A surface rich in alanine and glycine gives a binder few side chains to grip, and its polar rim must be met without stranding charges or hydrogen-bonding groups. That was the problem posed by this site on a PadR family transcriptional regulator from Arthrobacter. All structures and binding effects described here were computed, and none was measured.

Target sequence: MAHPSEEEEWIRARIASWVETYKKSMLTPVILRVVAEHQPVTVAGIAAGVASGTGWKITERSLYRTLKRLQDAGLLHGEEVEVPRTGARRKDISLTGAGEQFLAGIRANLVE

Starting nanobody: EVQLVESGGGLVQAGGSLRLSCVASGITISNKWMAWYRQPPGNERDWVATIDGSSLYYADSVKGRFTVSRDNAKNTLYLQMNSLEPEDTATYYCWDLKDDIWGQGTLVTVSS

Backbone model:
């Protein structure tokens, strides 16, 4: 089993690397879809939506960094609101017009 | 006023089953985007399962063992937990993602 096992480990490593690249590139359209479906939505809600739709675990730090990038690019809009029940502050995320166009463009070019 | 109240937790041996309930008041949960999360002792909250309308999603660690369901007449969300393992020990919370409302949690302890 040494040779087949070593070949299987090499292939598994190549697959894992490819999948990681795929997850990184697809994270944006996944996030935009969750926002489109549930906006206005909190960061915690987006994390839950990504988990539900993909099974991917994303750290809150990584998600926050990505959301900030998308907001800076003009694809998302964040608004701080007061929760009527508790008076606490939360940040609600929604798509901009550019964000809607961007998501539609990516979807039009997806394969498989 | 608006509340989610979890119940059904307790001490159970490995291999056992429990059914958690989350009773909502002040809001109607039919078709709502709801989730179960759990917080193991000394750890952060982890996603367990999501119900979004009629769509059901599960974390890999609980697939095939846990089932989420909703009884609209009783305004109650359920989590059926089978084949429990010590690693399932946690405080379990239900969450209304859209309104950002959490329950108080119910403790599940799985002994080996």
């Amino acid at each position: 089993m040494a040779h087949p096992s070593e070949e299987e480990e090499w292939i598994r490593a190549r697959i894992a690397s490819w999948v990681e690249t795929y997850k990184k590139s697809m994270l944006t359209p996944v996030i935009l879809r969750v926002v489109a479906e549930h906006q206005p939505v909190t960061v915690a809600g987006i994390a839950a939506g990504v988990a539900s739709g993909t099974g991917w675990k994303i750290t809150e730090r990584s998600l926050y960094r990505t959301l900030k990038r998308l907001q800076d690019a003009g694809l998302l809009h964040g608004e701080e609101v007061e929760v009527p029940r508790t008076g606490a502050r939360r940040k609600d995320i929604s798509l901009t017009g550019a964000g809607e166009q961007f998501l539609a463009g990516i979807r039009a070019n997806l394969v498989e | 006023e608006v509340q989610l109240v979890e119940s059904g937790g307790g001490l159970v041996q490995a291999g056992g089953s429990l059914r958690l309930s989350c009773v909502a008041s002040g809001i109607t949960i039919s078709n709502k985007w709801m989730a179960w999360y759990r917080q193991p002792p000394g750890n952060e909250r982890d996603w367990v399962a999501t119900i979004d309308g009629s769509s059901l999603y599960y974390a890999d660690s609980v697939k095939g063992r846990f089932t989420v369901s909703r009884d609209n007449a009783k305004n109650t969300l359920y989590l059926q937990m089978n084949s429990l393992e010590p690693e399932d020990t946690a405080t379990y919370y239900c969450w209304d993602l859209k309104d950002d409302i959490w329950g108080q949690g119910t403790l599940v302890t799985v002994s080996s």

Numbering runs sequentially along each chain rather than by an antibody scheme. Every swap was made in the nanobody, on the best design up to that point, called the parent sequence.

The first design combined Thr50→Leu in CDR2 with Lys98→Tyr and Ile101→Ser in CDR3. Thr50 had hydrogen-bonded to target Ser52, Lys98 had bonded to the target backbone at His38, Gln39 and Pro40, and Ile101 had no lasting contact. Relative to the parent sequence, the set was predicted to be very detrimental to binding. No reliable pose emerged, perhaps because two polar anchors went at once.

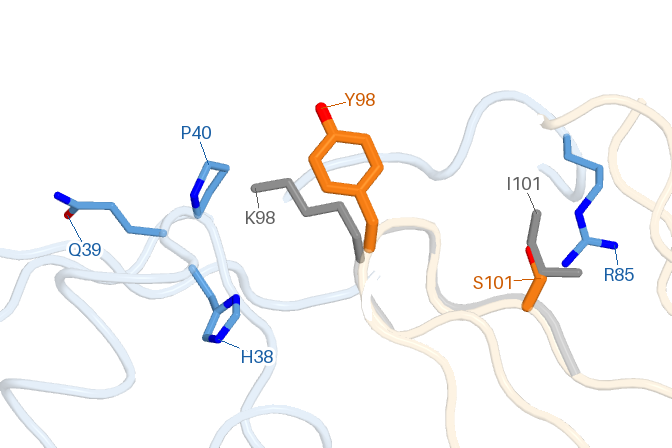
Lys98→Tyr and Ile101→Ser overlaid on the parent pose near His38, Gln39, Pro40 and Arg85, with old side chains gray, new ones orange and target residues blue. In every panel, a dashed line is a polar contact in that particular model; only those that persist from model to model count as bonds in the text.

Tyr57→Gln replaced a CDR2 ring that lay against Ser52 in a target loop. The variant seemed, in the model, to bind less strongly than its parent. Its placement was uncertain; a flexible amide may have covered the serine less well.

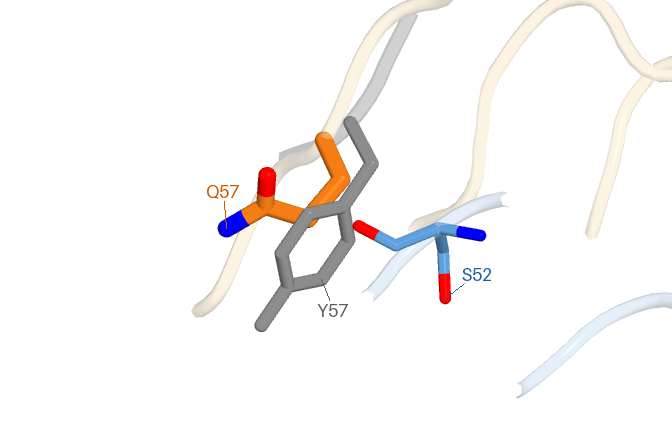
Tyr57→Gln beside target Ser52.

Trp33→Phe in CDR1 came with Asp99→Tyr and Asp100→Glu in CDR3. Trp33 had rested on target His38, Val41 and Gly45, Asp99 had grazed target Arg90, and Asp100 had no regular partner. This variant was expected to be by far the weaker binder. It had no dependable pose, and the smaller ring at 33 was only one possible cause.

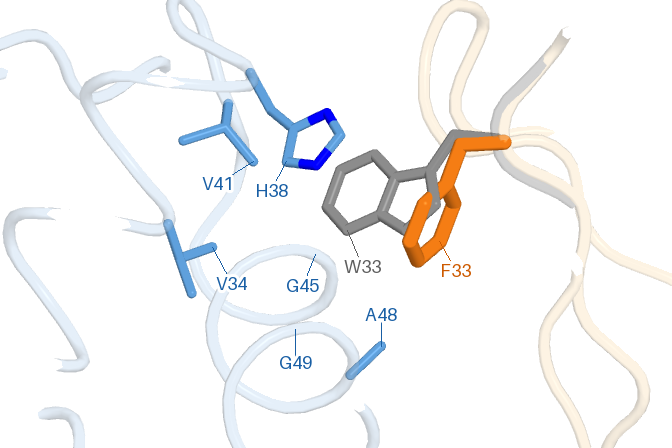
Trp33→Phe overlaid on the parent pose near target Val34, His38, Val41 and Gly45.

Tyr57→Trp enlarged the ring lying on target Ser52. The swap was computed to be unfavorable for binding. No clear pose was found, but extra aromatic area apparently did not help at this loop.

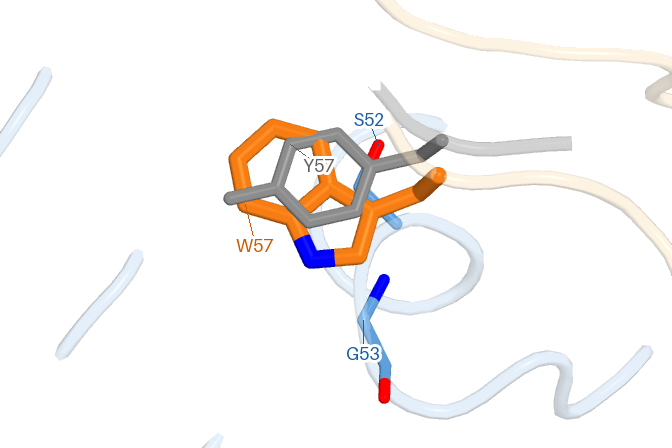
Tyr57→Trp beside target Ser52 and Gly53.

Leu97→Ile reshaped a CDR3 side chain that touched Ala48 on a target helix. The predicted affinity exceeded that of the parent sequence, and the swap was kept. Ile97 reached target Gly45 as well as Ala48. Branching nearer the backbone plausibly fitted the shallow patch that glycine leaves on a helix.

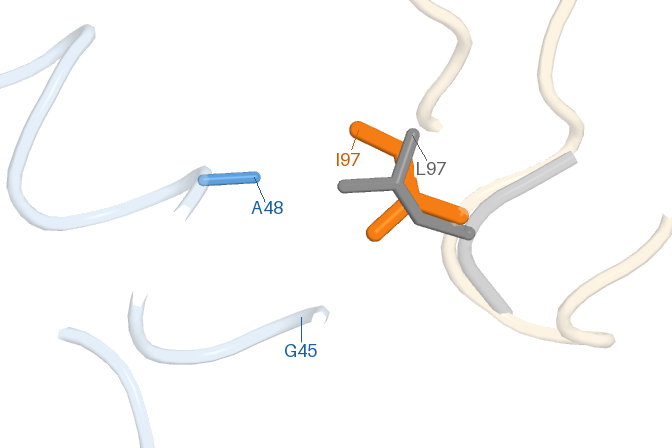
Leu97→Ile against target Gly45 and Ala48.

Trp95→Tyr shrank a CDR3 ring that sat on target Ala44 and Ala48. It was predicted to benefit binding and was carried forward. Tyr95 only brushed those alanines, but the nanobody's Trp33 gained contact with target Val34. The smaller ring may have let its neighbors settle more closely.

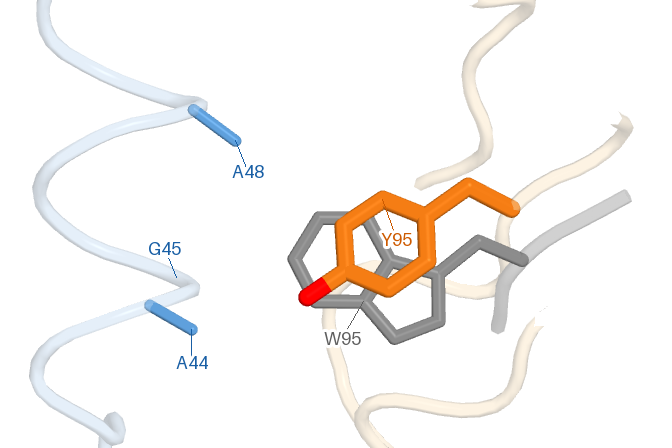
Trp95→Tyr beside target Ala44, Gly45 and Ala48.

Tyr57→Arg put a long cation in place of the ring on target Ser52. This variant appeared, by computation, to bind much less strongly than the parent. Arg57 still touched Ser52, but Trp33 lost target Val34 and Thr50 lost its hydrogen bond. A like-charge approach between nanobody Asp52 and target Glu37 also disappeared, suggesting a shift of the whole interface.

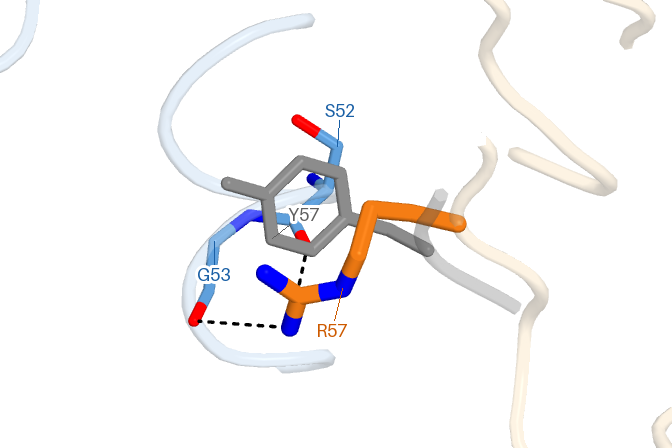
Tyr57→Arg near target Ser52 and Gly53.

Tyr57→Gln, again removing the ring from target Ser52, was then tried on the parent carrying Ile97 and Tyr95. The model made it the weaker binder. Gln57 kept contact with Ser52, while the same three interactions vanished as with arginine, so the contacts did not explain why arginine cost more.

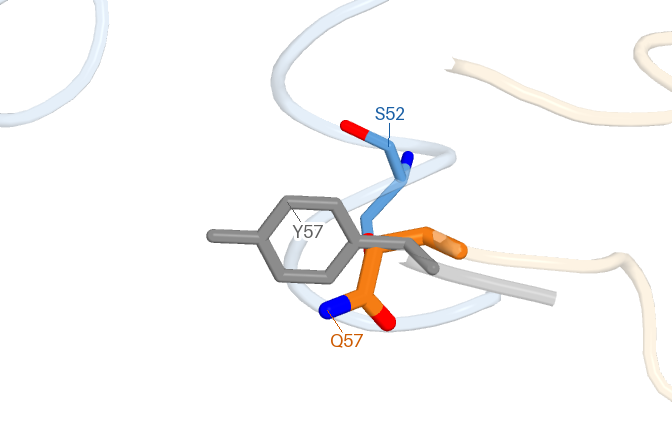
Tyr57→Gln next to target Ser52.

Lys32→Ser and Trp33→Tyr in CDR1 were paired with Lys98→Asp. Lys32 had no stable contact, Trp33 now spanned target Val34, His38, Val41, Gly45 and Gly49, and Lys98 bonded to the target backbone at His38 and Pro40. The combination was predicted to be highly unfavorable. No pose was trustworthy. Aspartate cannot donate hydrogen bonds to backbone carbonyls, though the smaller ring could also have mattered.

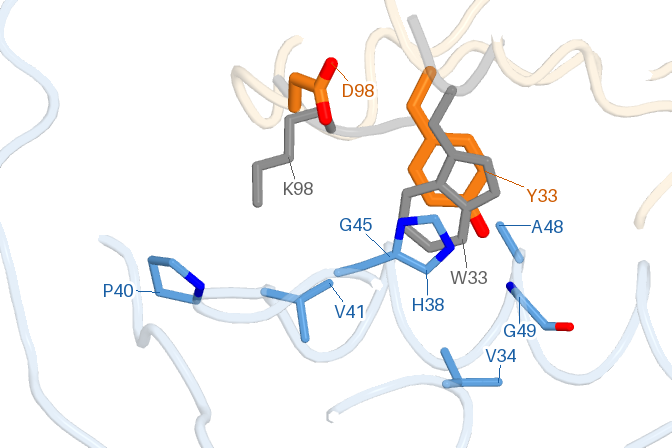
Trp33→Tyr and Lys98→Asp near target Val34, His38, Pro40 and Val41.

Asn31→Gly in CDR1 and Ser55→Lys in CDR2 accompanied Tyr57→Gln. Of the old residues, only Tyr57 had a steady contact, with target Ser52. The computed affinity surpassed the parent's, and all three swaps were retained. Gln57 touched target Ser52 and Gly53, framework Trp47 gained Gly53, and nanobody Asp52 no longer lay near target Glu37. Gly31 had no partner, and Lys55 sat near the like-charged target Arg33. Since glutamine alone had scored worse, the gain presumably depended on one or both companions, but neither was isolated.

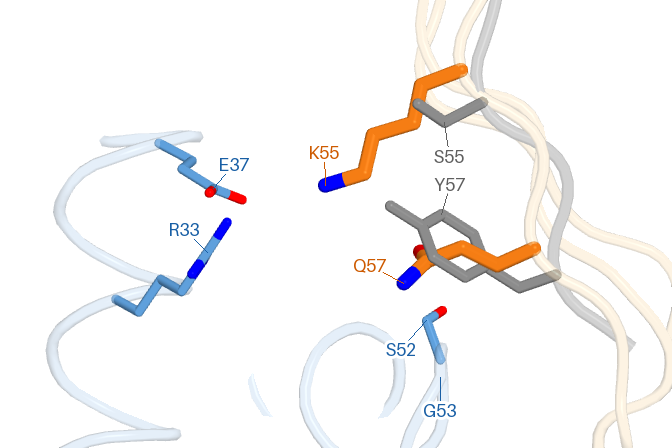
Tyr57→Gln and Ser55→Lys with target Arg33, Glu37, Ser52 and Gly53.

Trp33→Gly, Tyr95→Arg and Lys98→Tyr replaced the indole over the target helices, the ring skimming target Ala44 and Ala48, and the amine bonded to the target backbone. Together they were predicted to harm binding severely. The model settled on no convincing pose, and the cost could not be divided among the three.

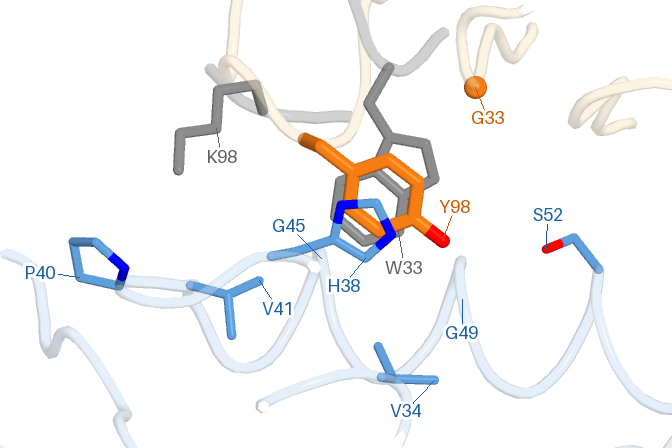
Trp33→Gly and Lys98→Tyr near target Val34, His38, Pro40 and Val41.

Trp33→Leu alone changed the side chain stretching from target Val34 to Gly49. The variant seemed in the prediction to bind far less strongly. It lacked a reliable pose. Leucine is hydrophobic but probably too small to cover what the flat indole did.

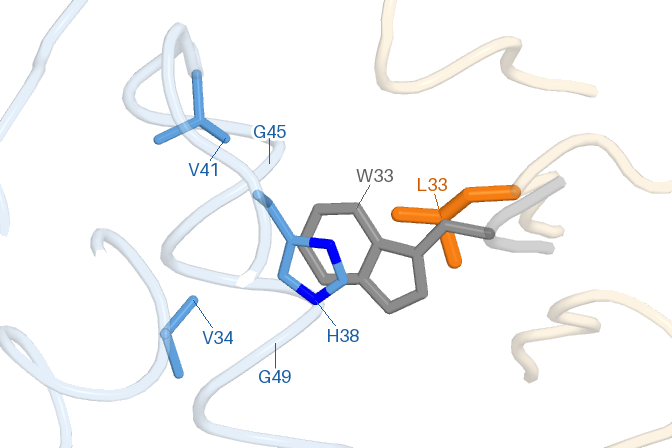
Trp33→Leu facing target Val34, His38, Val41, Gly45 and Gly49.

Lys98→Leu removed the amine that bonded to the backbone of target His38 and Pro40. Against the parent, this was expected to be a much weaker binder. Its pose was unresolved. Exposed carbonyls near a helix end suit a positively charged donor, which leucine could not supply.

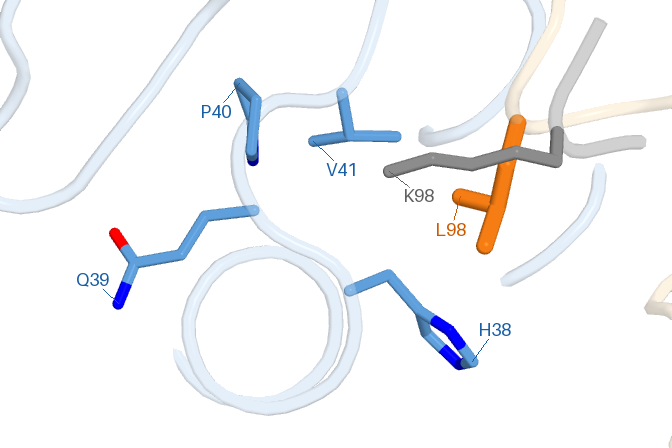
Lys98→Leu near target His38, Gln39, Pro40 and Val41.

Thr50→Gly deleted the side chain that touched and hydrogen-bonded to target Ser52. It was modelled as strongly unfavorable. Gly50 made no lasting contact, Trp47 lost target Gly53 and Gly55, and Trp33 traded target Val34 for Ala48. Threonine seemed to have held the nanobody in register with the loop.

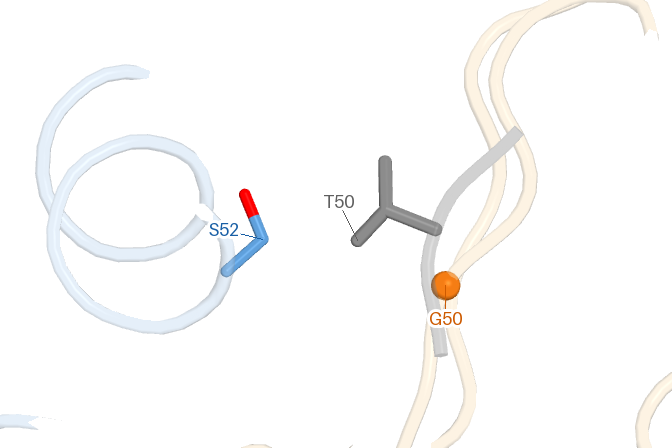
Thr50→Gly opposite target Ser52.

Tyr95→Ile replaced the ring that lightly touched target Ala44 and Ala48. Predicted affinity trailed the parent's by a wide margin, with no credible pose. Such light contacts did not explain the loss; the ring may have supported CDR3 or neighboring side chains.

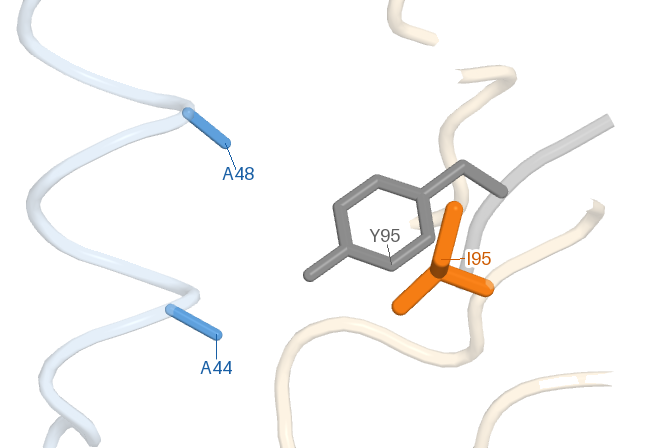
Tyr95→Ile near target Ala44 and Ala48.

Thr50→Tyr moved the hydroxyl that had bonded to target Ser52 onto a long ring. The swap was computed to be very detrimental. No pose could be assigned with confidence, and the ring was probably too large for the space.

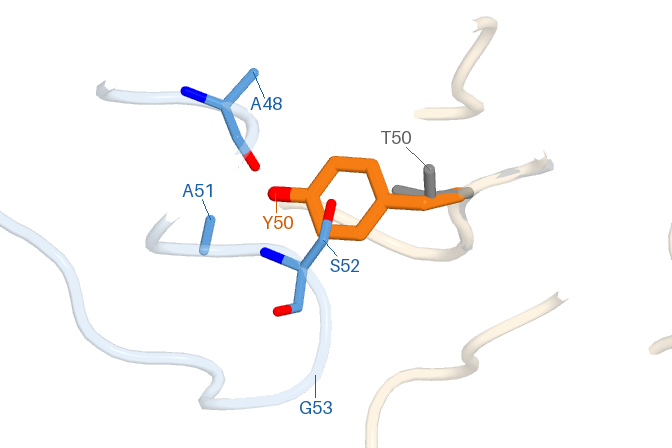
Thr50→Tyr overlaid on the parent pose near target Ala48, Ala51, Ser52 and Gly53.

Gly26→Leu in CDR1 came with Gln57→Thr and Tyr95→Lys. Gly26 had no steady partner, Gln57 lay on target Ser52 and Gly53, and Tyr95 skimmed the two alanines. The variant appeared in the model to bind much less strongly. Its placement was unclear. A charge beside the alanines was a plausible cause, though not separable from the other swaps.

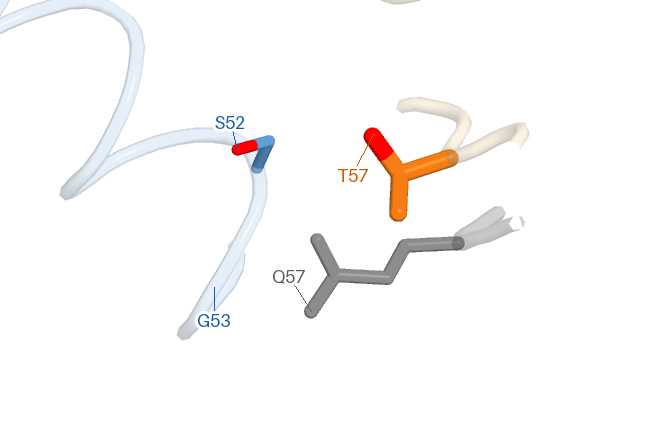
Gln57→Thr beside target Ser52 and Gly53.

Thr50→Arg exchanged the short hydrogen-bonding partner of target Ser52 for a long, charged one. It was predicted to be the weaker binder by far. No dependable pose resulted, suggesting that hydrogen-bond donors were of little use here without a compact shape.

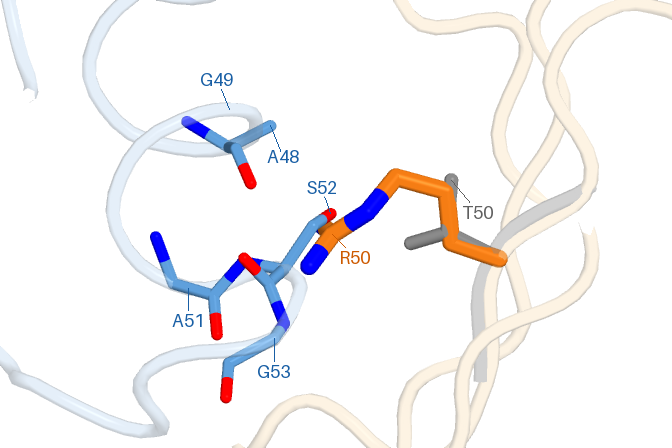
Thr50→Arg overlaid on the parent pose near target Ala48, Gly49, Ala51 and Ser52.

The best design overall carried Asn31→Gly, Ser55→Lys, Tyr57→Gln, Trp95→Tyr and Leu97→Ile. It was predicted to bind far better than the starting nanobody, with moderate confidence in its interface.

Final nanobody: EVQLVESGGGLVQAGGSLRLSCVASGITISGKWMAWYRQPPGNERDWVATIDGSKLQYADSVKGRFTVSRDNAKNTLYLQMNSLEPEDTATYYCYDIKDDIWGQGTLVTVSS

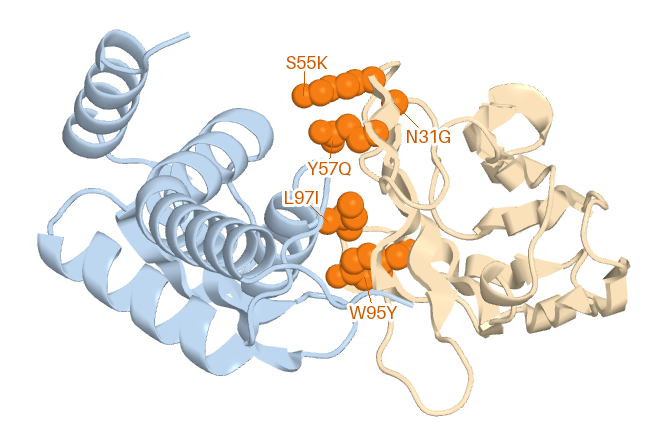
The final complex, with the target pale blue, the nanobody pale orange and side chains that differ from the start as orange spheres.

The predictions favored a broad tryptophan at nanobody position 33 over the target helices, a compact threonine at 50 bonding to target Ser52, and a lysine at 98 bonding to the backbone of target His38 and Pro40. Over the alanine and glycine patch they preferred isoleucine to leucine at 97, and tyrosine to tryptophan or isoleucine at 95. Glutamine at 57 was favored only in the company of Gly31 and Lys55. Three untested nanobody residues completed the modelled interface: Trp47 on the target stretch from Ala51 to Gly55, Asp52 hydrogen-bonded to target His38, and Asp46 in a salt bridge with target Lys57. The predictions argued against shrinking 33, removing or greatly enlarging the side chain at 50, losing the amine at 98, and placing arginine or tryptophan at 57.